# Tuning a helical minibinder against a Nitrososphaerota protein

The starting design is a 93-residue minibinder that lays its third helix along the target, with the first two helices adding hydrophobic contacts alongside. The target is a Nitrososphaerota protein of the polyketide cyclase / dehydrase and lipid transport family, or possibly one domain of it.

Target sequence: MAKEIHTEININAHVTKVWELLTDFHNFELWNPFIRKIEGTPTIETKIKIHISTSRGKKRIYQPKITKLVPSKELRWFGKSMIPGFFNGERIFVLEPLENNHTRVIHKEIFTGILVDLVGNRLDKDLYDSFVSMNEALKKRAEQ

Starting binder: SALARMLALLREIEALANIAMEAANEKTLGYPRMFRRQYRRYKRMVEEDPSADIEEELRMHKQEGEFLLELIDDKAEELGDEAALARRAASLQ

A model of the two together, with the target as the first chain:
């Protein structure tokens, strides 16, 4: 079973600048209201430690593995629940260059596992708002 | 001890997992064996290296239990009394 959260934002900045901000993990806590901190480096097949604060104030720590890293194009990481098969998440960032040095950022997550159907309206909205909040902060930082 | 806290926590997570699986209309196949296997792995790790520290694993398992409860509560709000009764049964652990 699968569930997707999909958000997009257009940013008035070149794709390389957006990518540099998105992969500058050590500075996330300076601008990012959702992913408050990342410990680790943007290196394929390595684990990072991310500190999440959702829009409703839920705090979580995850240790996903970076599974795709294509400069200025795509970043993915995948995290499994501690109990195998329960609830997994694949976080996906896709950057598309647009005209006039604009960038479209697709920011989504695909949840899989046998408990995915338990995600109700309250949790779904909290996650969606958290993604949007991060997208807006990224836009603000990139356009400075 | 850290191992004693891990055993208690894994038992609590097992109870929440059964309630979550019931709420999702799923079977709980294999989970009792998995929780026992996980505990034995932590026990072996600590016995083989007395300096081993499992506090991070404890925190991550606590977070998973809290997330399971959140899923159950969120679904219970959609389903009404039956799910609320399942949630109360879990809280008696």

All structures and outcomes here are computed rather than measured, so real binding may differ.

The binder covers a greasy target loop (M82, I83, F86, F87) and a neighbouring helical patch (I114, L115, L118). Binder E64 hydrogen bonds to that loop's backbone, and binder D74 to the backbone of target G120 and L123. Salt bridges reach target K49, K58, R60 and R122.

## Round 1: Q63Y and K75I

With Q63Y and K75I, predicted binding is far weaker than for the starting design. Binder Q63 originally rests against target R60 and hydrogen bonds to the I61 backbone, while binder K75 lies against target L118. Losing that hydrogen bond may matter, but the variant cannot be placed reliably, so there are no new contacts to compare. The start remains the working design.

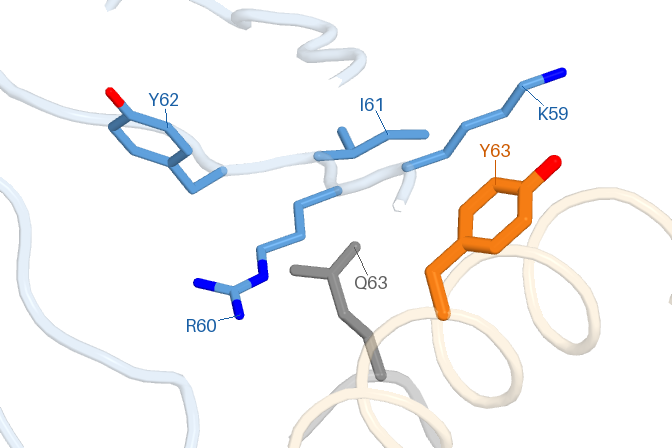
Binder Q63Y near target R60, I61 and Y62, with the old side chain gray, the new one orange and target residues blue. Only one of the repeated predictions is pictured each time, with dashes for its possible hydrogen bonds; the text goes by what most predictions agree on, which may be fewer bonds.

## Round 2: Y31I and E64D

Y31I with E64D comes out ahead in the prediction. On helix 2, isoleucine keeps the tyrosine's contact with target F86 and trades I83 for I114. On helix 3, aspartate retains the hydrogen bonds to the backbone of target M82 and I83 while adding contacts with S81 and F86.

Smaller side chains may let the loop settle closer, and binder F67 also gains contacts, although helix 1 loses some. The credit cannot be divided, and both changes enter the working design.

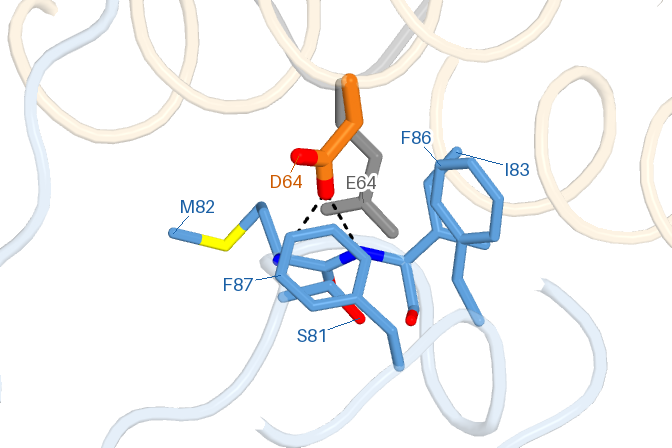
Binder E64D beside target S81, M82, I83 and F86.

## Round 3: D64N and E78R

The modelled interface deteriorates sharply with D64N and E78R. Asparagine at 64 loses the backbone hydrogen bonds and only grazes target M82. Binder position 78 exchanges a backbone bond at target N121 for bonds at D117 and V119. Since asparagine is nearly the shape of aspartate, the loop may prefer a carboxylate, though the arginine could share the blame. Neither change is kept.

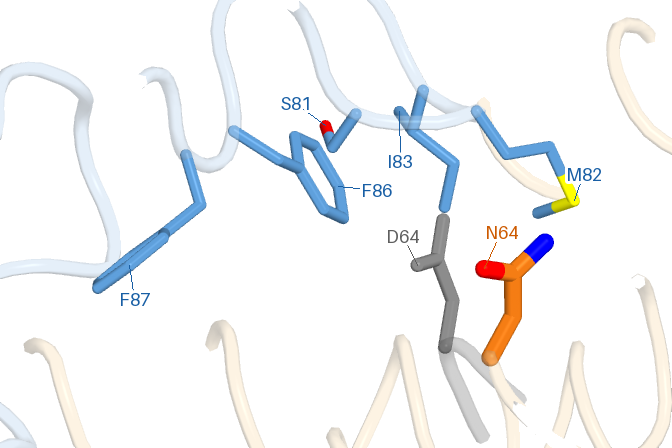
Binder D64N with target S81, M82, I83 and F86.

## Round 4: E56Y and L71F

Combining E56Y and L71F makes the modelled interaction much weaker. Binder E56 gives up a salt bridge to target K49 and a hydrogen bond to target Q63, which the tyrosine merely touches. At binder position 71, phenylalanine still meets target L115 and L118 but swaps F86 and L123 for V119. Lost polar bonds and an awkward ring are both plausible causes, and the pair is dropped.

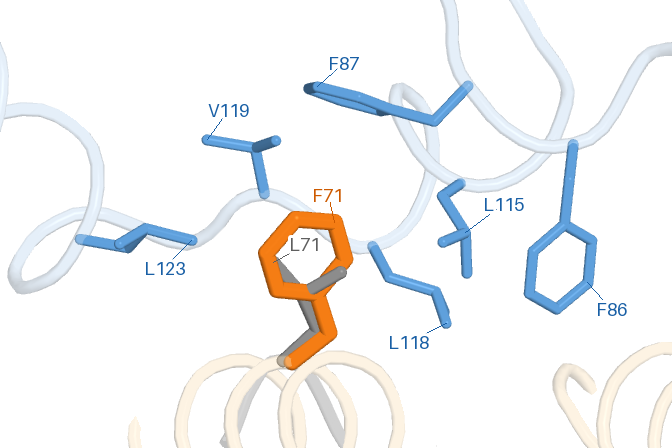
Binder L71F among target F86, L115, L118, V119 and L123.

## Round 5: D64E and D74N

D64E plus D74N comes out behind the working design in the prediction. The restored glutamate still bonds to the backbone of target M82 and I83 but loses F86. Asparagine at 74 turns a simple contact with target R122 into a hydrogen bond, yet removes a negative charge beside that arginine. Either the longer reach or the missing charge could be responsible, and both aspartates stay.

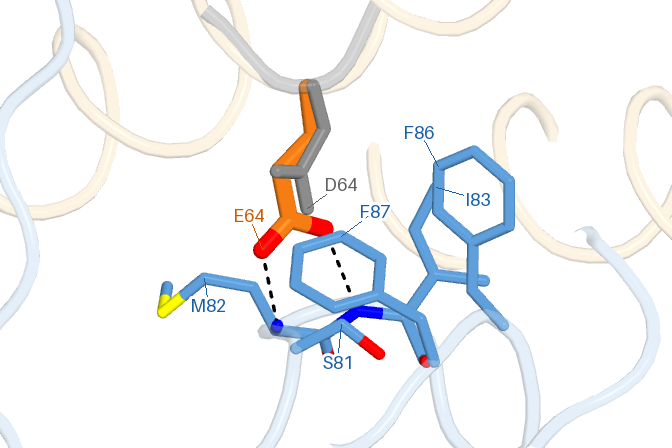
Binder D64E alongside target S81, M82, I83 and F86.

## Round 6: L71F and E78Y

Predicted binding is much weaker with L71F and E78Y, so neither is retained. The phenylalanine again gains target V119 and loses F86. Tyrosine at 78 forfeits the bond to the target N121 backbone and finds no lasting partner. Binder D64 also loses its close fit with target M82, I83 and F86, suggesting that a disturbance here can travel along helix 3.

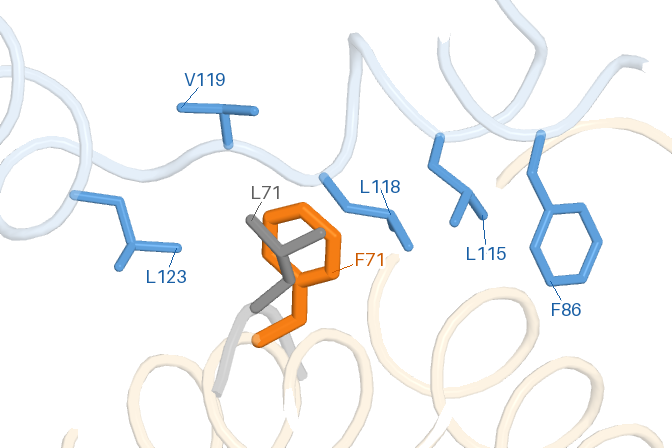
Binder L71F facing target F86, L115, L118, V119 and L123.

## Round 7: L71F and D74V

Pairing L71F with D74V puts the variant far behind in the prediction, and it is set aside. The ring misses target F86 and L123, while valine at 74 hardly reaches target R122. L71F has now accompanied a large setback with three different partners. It never appears alone, but the pattern suggests that this hydrophobic patch fits leucine better than a broad, rigid ring.

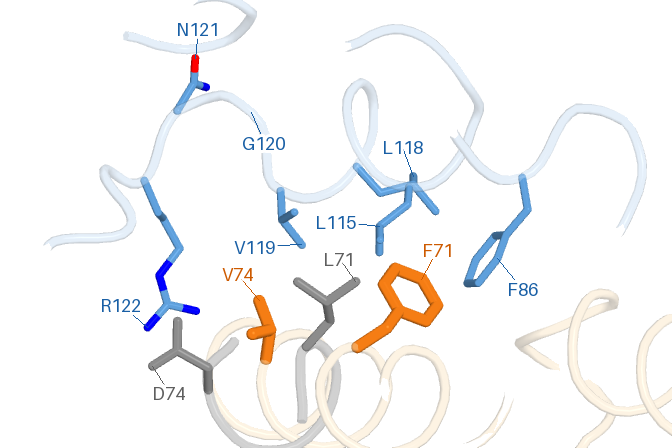
Binder L71F and D74V with target F86, L115, L118, V119 and R122.

## Round 8: A52V and F67V

A52V and F67V leave predicted binding about the same. Position 52 lies in a binder loop and has no consistent target contact with either side chain. Valine at 67 keeps target R60 but lets go of F86, F87, L115 and L123. Meanwhile binder I13 reaches target I83 and F86, and binder A17 also reaches F86, which may compensate. The working design stays as it is.

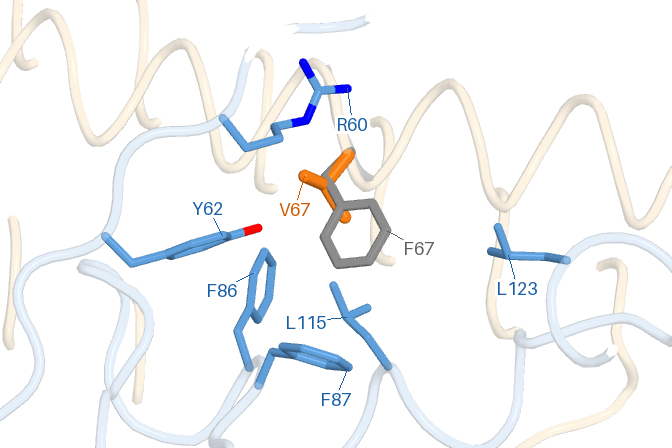
Binder F67V near target R60, F86, F87, L115 and L123.

## Round 9: M60L and K75R

The modelled interaction gets stronger with M60L and K75R. Leucine at 60 stays against target M82 and releases I61. Where binder K75 only skims target D117, L118 and V119, arginine hydrogen bonds to the D117 backbone and lies along L118 and G120.

Arginine's long reach and hydrogen bond donors suit the exposed carbonyls typical of a helix end. That is a plausible explanation, but L60 may contribute, as may new contacts from binder I13 and A17 to the greasy loop. Both changes are carried forward.

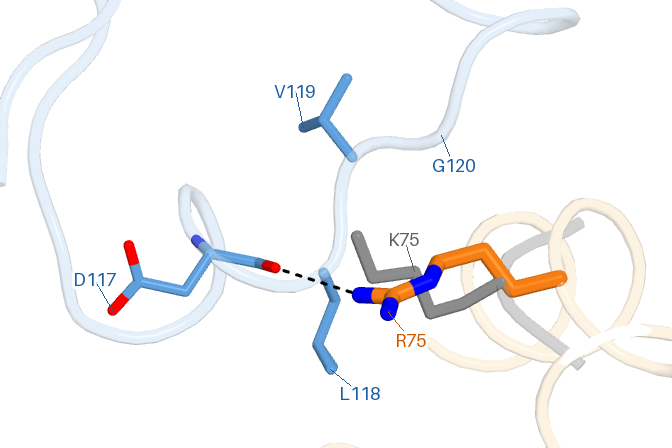
Binder K75R beside target D117, L118, V119 and G120.

## Round 10: M34A and D74L

M34A and D74L weaken predicted binding. In the working design, binder M34 spans target I83, G85, F86 and I114, whereas alanine just brushes I83 and P84. Binder D74 by now bonds to the backbone of target G120, R122 and L123 and forms a salt bridge with R122. Leucine touches target R56, R122 and L123 but cannot supply those bonds. Both losses probably count, and neither change stays.

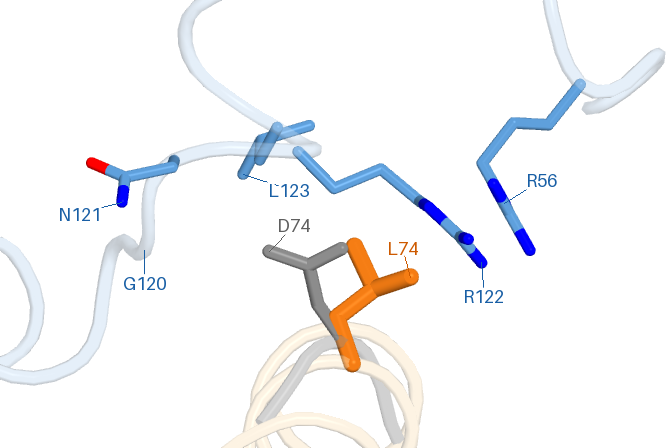
Binder D74L with target R56, G120, R122 and L123.

## Round 11: I31Y and A52V

With I31Y and A52V, the modelled interface deteriorates badly, and the pair is discarded. Tyrosine touches target I114 just as isoleucine does, and position 52 remains uninvolved, so the local contacts do not explain the drop. Elsewhere, binder D64 loses target S81 and binder R75 loses target G120. Since A52V was part of a neutral pair in round 8, the bulky tyrosine is the likelier cause.

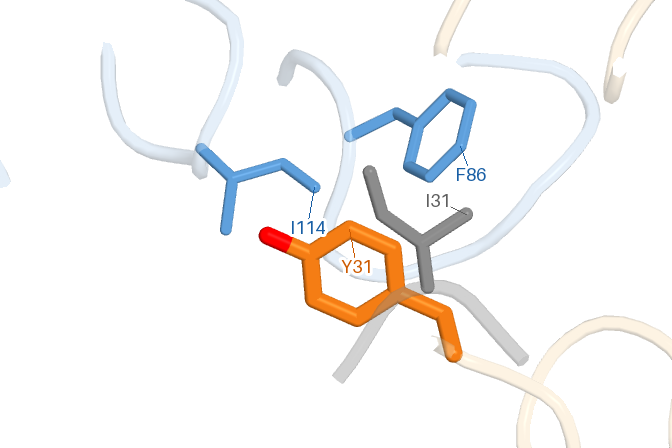
Binder I31Y next to target F86 and I114.

## Round 12: L68A and L71V

The variant carrying L68A and L71V finishes far behind in the prediction. Alanine at 68 still meets target L115 and adds F86, while valine at 71 keeps target L118, V119 and L123 but loses L115. Binder M34 also slips away from target G85 and I114. Shrinking both side chains may underfill the interface or unsettle the binder's own helices. The leucines remain.

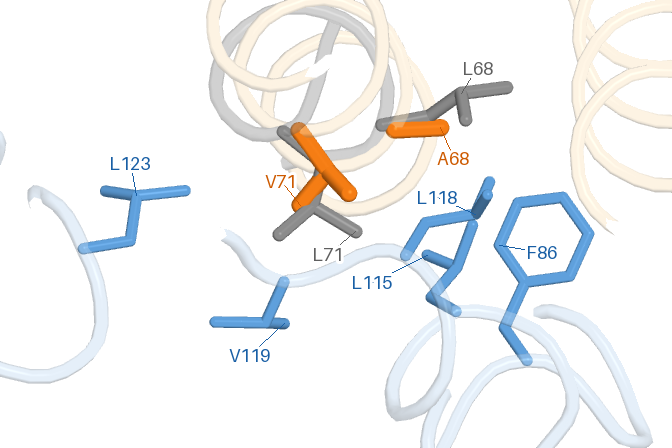
Binder L71V and L68A among target F86, L115, L118, V119 and L123.

## Round 13: I13Q and D74S

I13Q together with D74S gives a weaker modelled interaction. On helix 1, binder I13 leans on target I83 and F86, but the polar glutamine holds neither. Serine at 74 preserves only the bond to the target G120 backbone and cannot form the R122 salt bridge. The cost probably reflects lost hydrophobic cover, a thinner polar network, or both. Neither change is adopted.

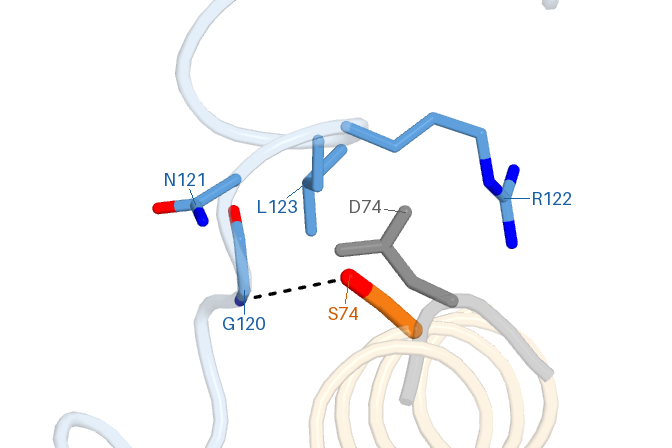
Binder D74S beside target G120, N121, R122 and L123.

## Round 14: M34R and D64T

Predicted binding becomes far weaker with M34R and D64T, and the working design is unchanged. No dependable bound arrangement emerges, so any explanation rests on the old contacts. Arginine would bring a charge to target I83, F86 and I114, while threonine would remove the carboxylate that grips the backbone of target M82 and I83.

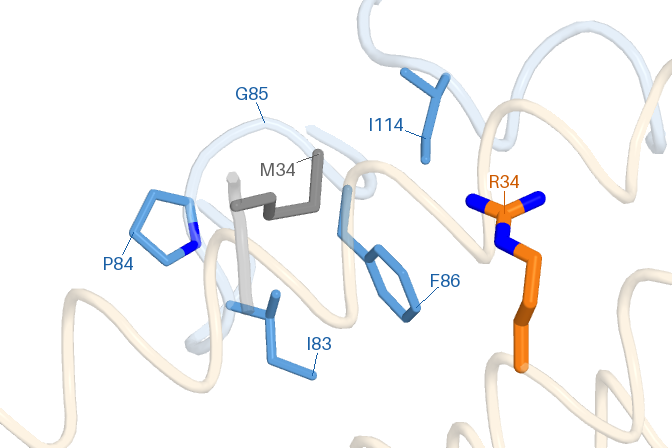
Binder M34R, with the variant overlaid on the earlier design's pose, near target I83, G85, F86 and I114.

## Round 15: M34Y and D64M

M34Y and D64M make the modelled interface deteriorate steeply. Tyrosine at 34 covers much the same ground as methionine, touching target I83, P84, F86 and I114. Methionine at 64 still reaches target I83 and F86, but the backbone hydrogen bonds disappear. Hydrophobic contact seems a poor substitute for them, although the tyrosine may also crowd its neighbours. Both changes are left out.

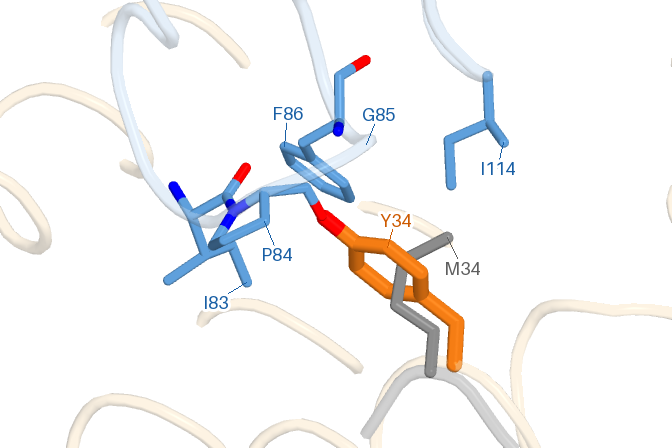
Binder M34Y against target I83, P84, F86 and I114.

## Round 16: D64G and L71Q

With D64G and L71Q, the modelled interaction gets much weaker. The variant has no trustworthy placement and is not kept. Glycine removes the side chain that bonds to the target loop and tends to destabilize helices. Glutamine would put a polar amide where leucine meets target L115, L118, V119 and L123. Either could account for the loss.

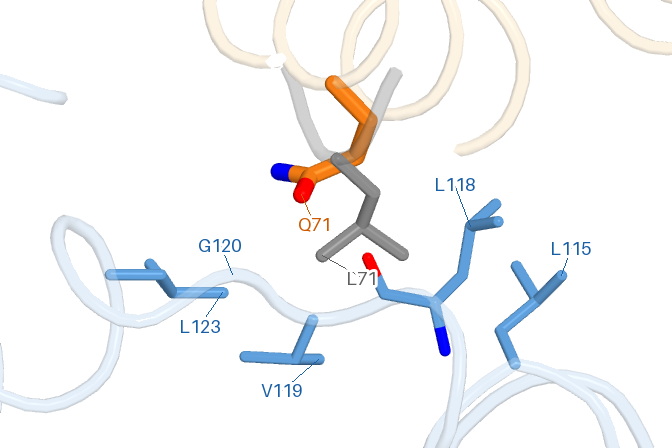
Binder L71Q with target L115, L118, V119 and L123.

## Round 17: A24M and E70Q

A24M and E70Q come out behind in the prediction, and neither is taken up. Binder A24 makes only glancing contact with target L118, and methionine finds no stable partner. Binder E70 lies against target K58 and forms a salt bridge with R60, both of which glutamine loses. Binder D74 also loses its bonds to target G120 and L123, so the charge at 70 may help hold helix 3 in place.

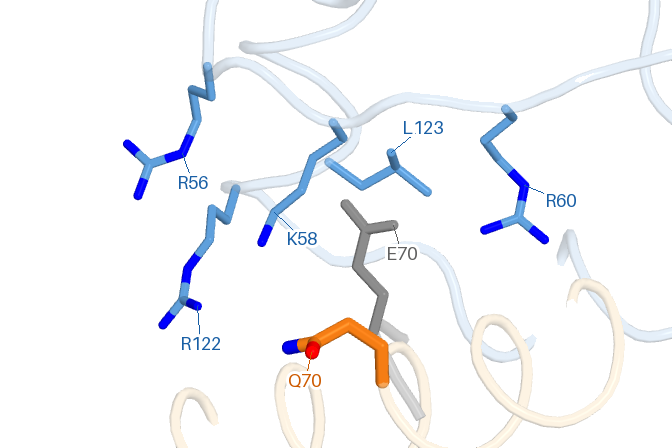
Binder E70Q near target R56, K58, R60 and R122.

## The final design and what the target wants

The best design in the prediction is the one from round 9. It carries Y31I, M60L, E64D and K75R, with a confidently modelled interface and stronger predicted binding than the start.

Final binder: SALARMLALLREIEALANIAMEAANEKTLGIPRMFRRQYRRYKRMVEEDPSADIEEELRLHKQDGEFLLELIDDRAEELGDEAALARRAASLQ

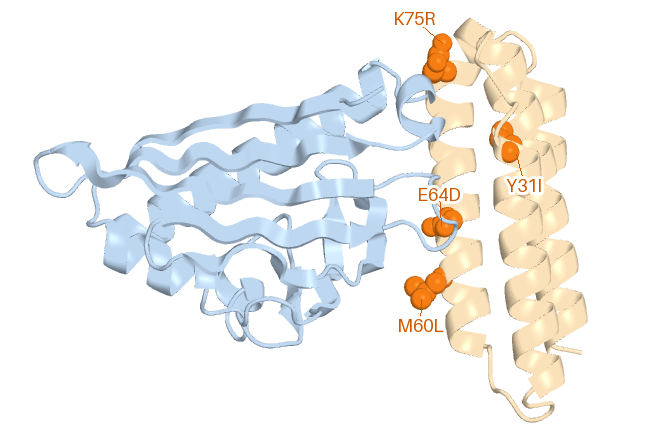
The final complex, with the target pale blue, the binder pale orange and side chains that differ from the start as orange spheres.

Because the changes come in pairs, preferences at single positions are inferences. Overall, the predictions favor a hydrophobic face held between short acidic side chains on helix 3. Binder D64 bonds to the backbone of target M82 and I83, and binder D74 engages the target loop around R122. Every pair that replaces either aspartate falls behind in the prediction.

Between them, the predictions favor leucine at binder positions 68 and 71, facing the patch around target L115. Binder I13, I31, M34 and L60 supply medium-sized hydrophobic side chains for the greasy loop and target I114, while the ring of binder F67 appears more negotiable. Around the edge, the favored design has binder Q63 bonding to the target I61 backbone, an acid at 70 for target R60, and arginine at 75 for the target D117 backbone.

The predictions argue against aromatic bulk at binder positions 31 and 71, shrinking the central leucines, putting polar or charged groups on the hydrophobic patches, and neutralizing the acids at 64, 70 and 74.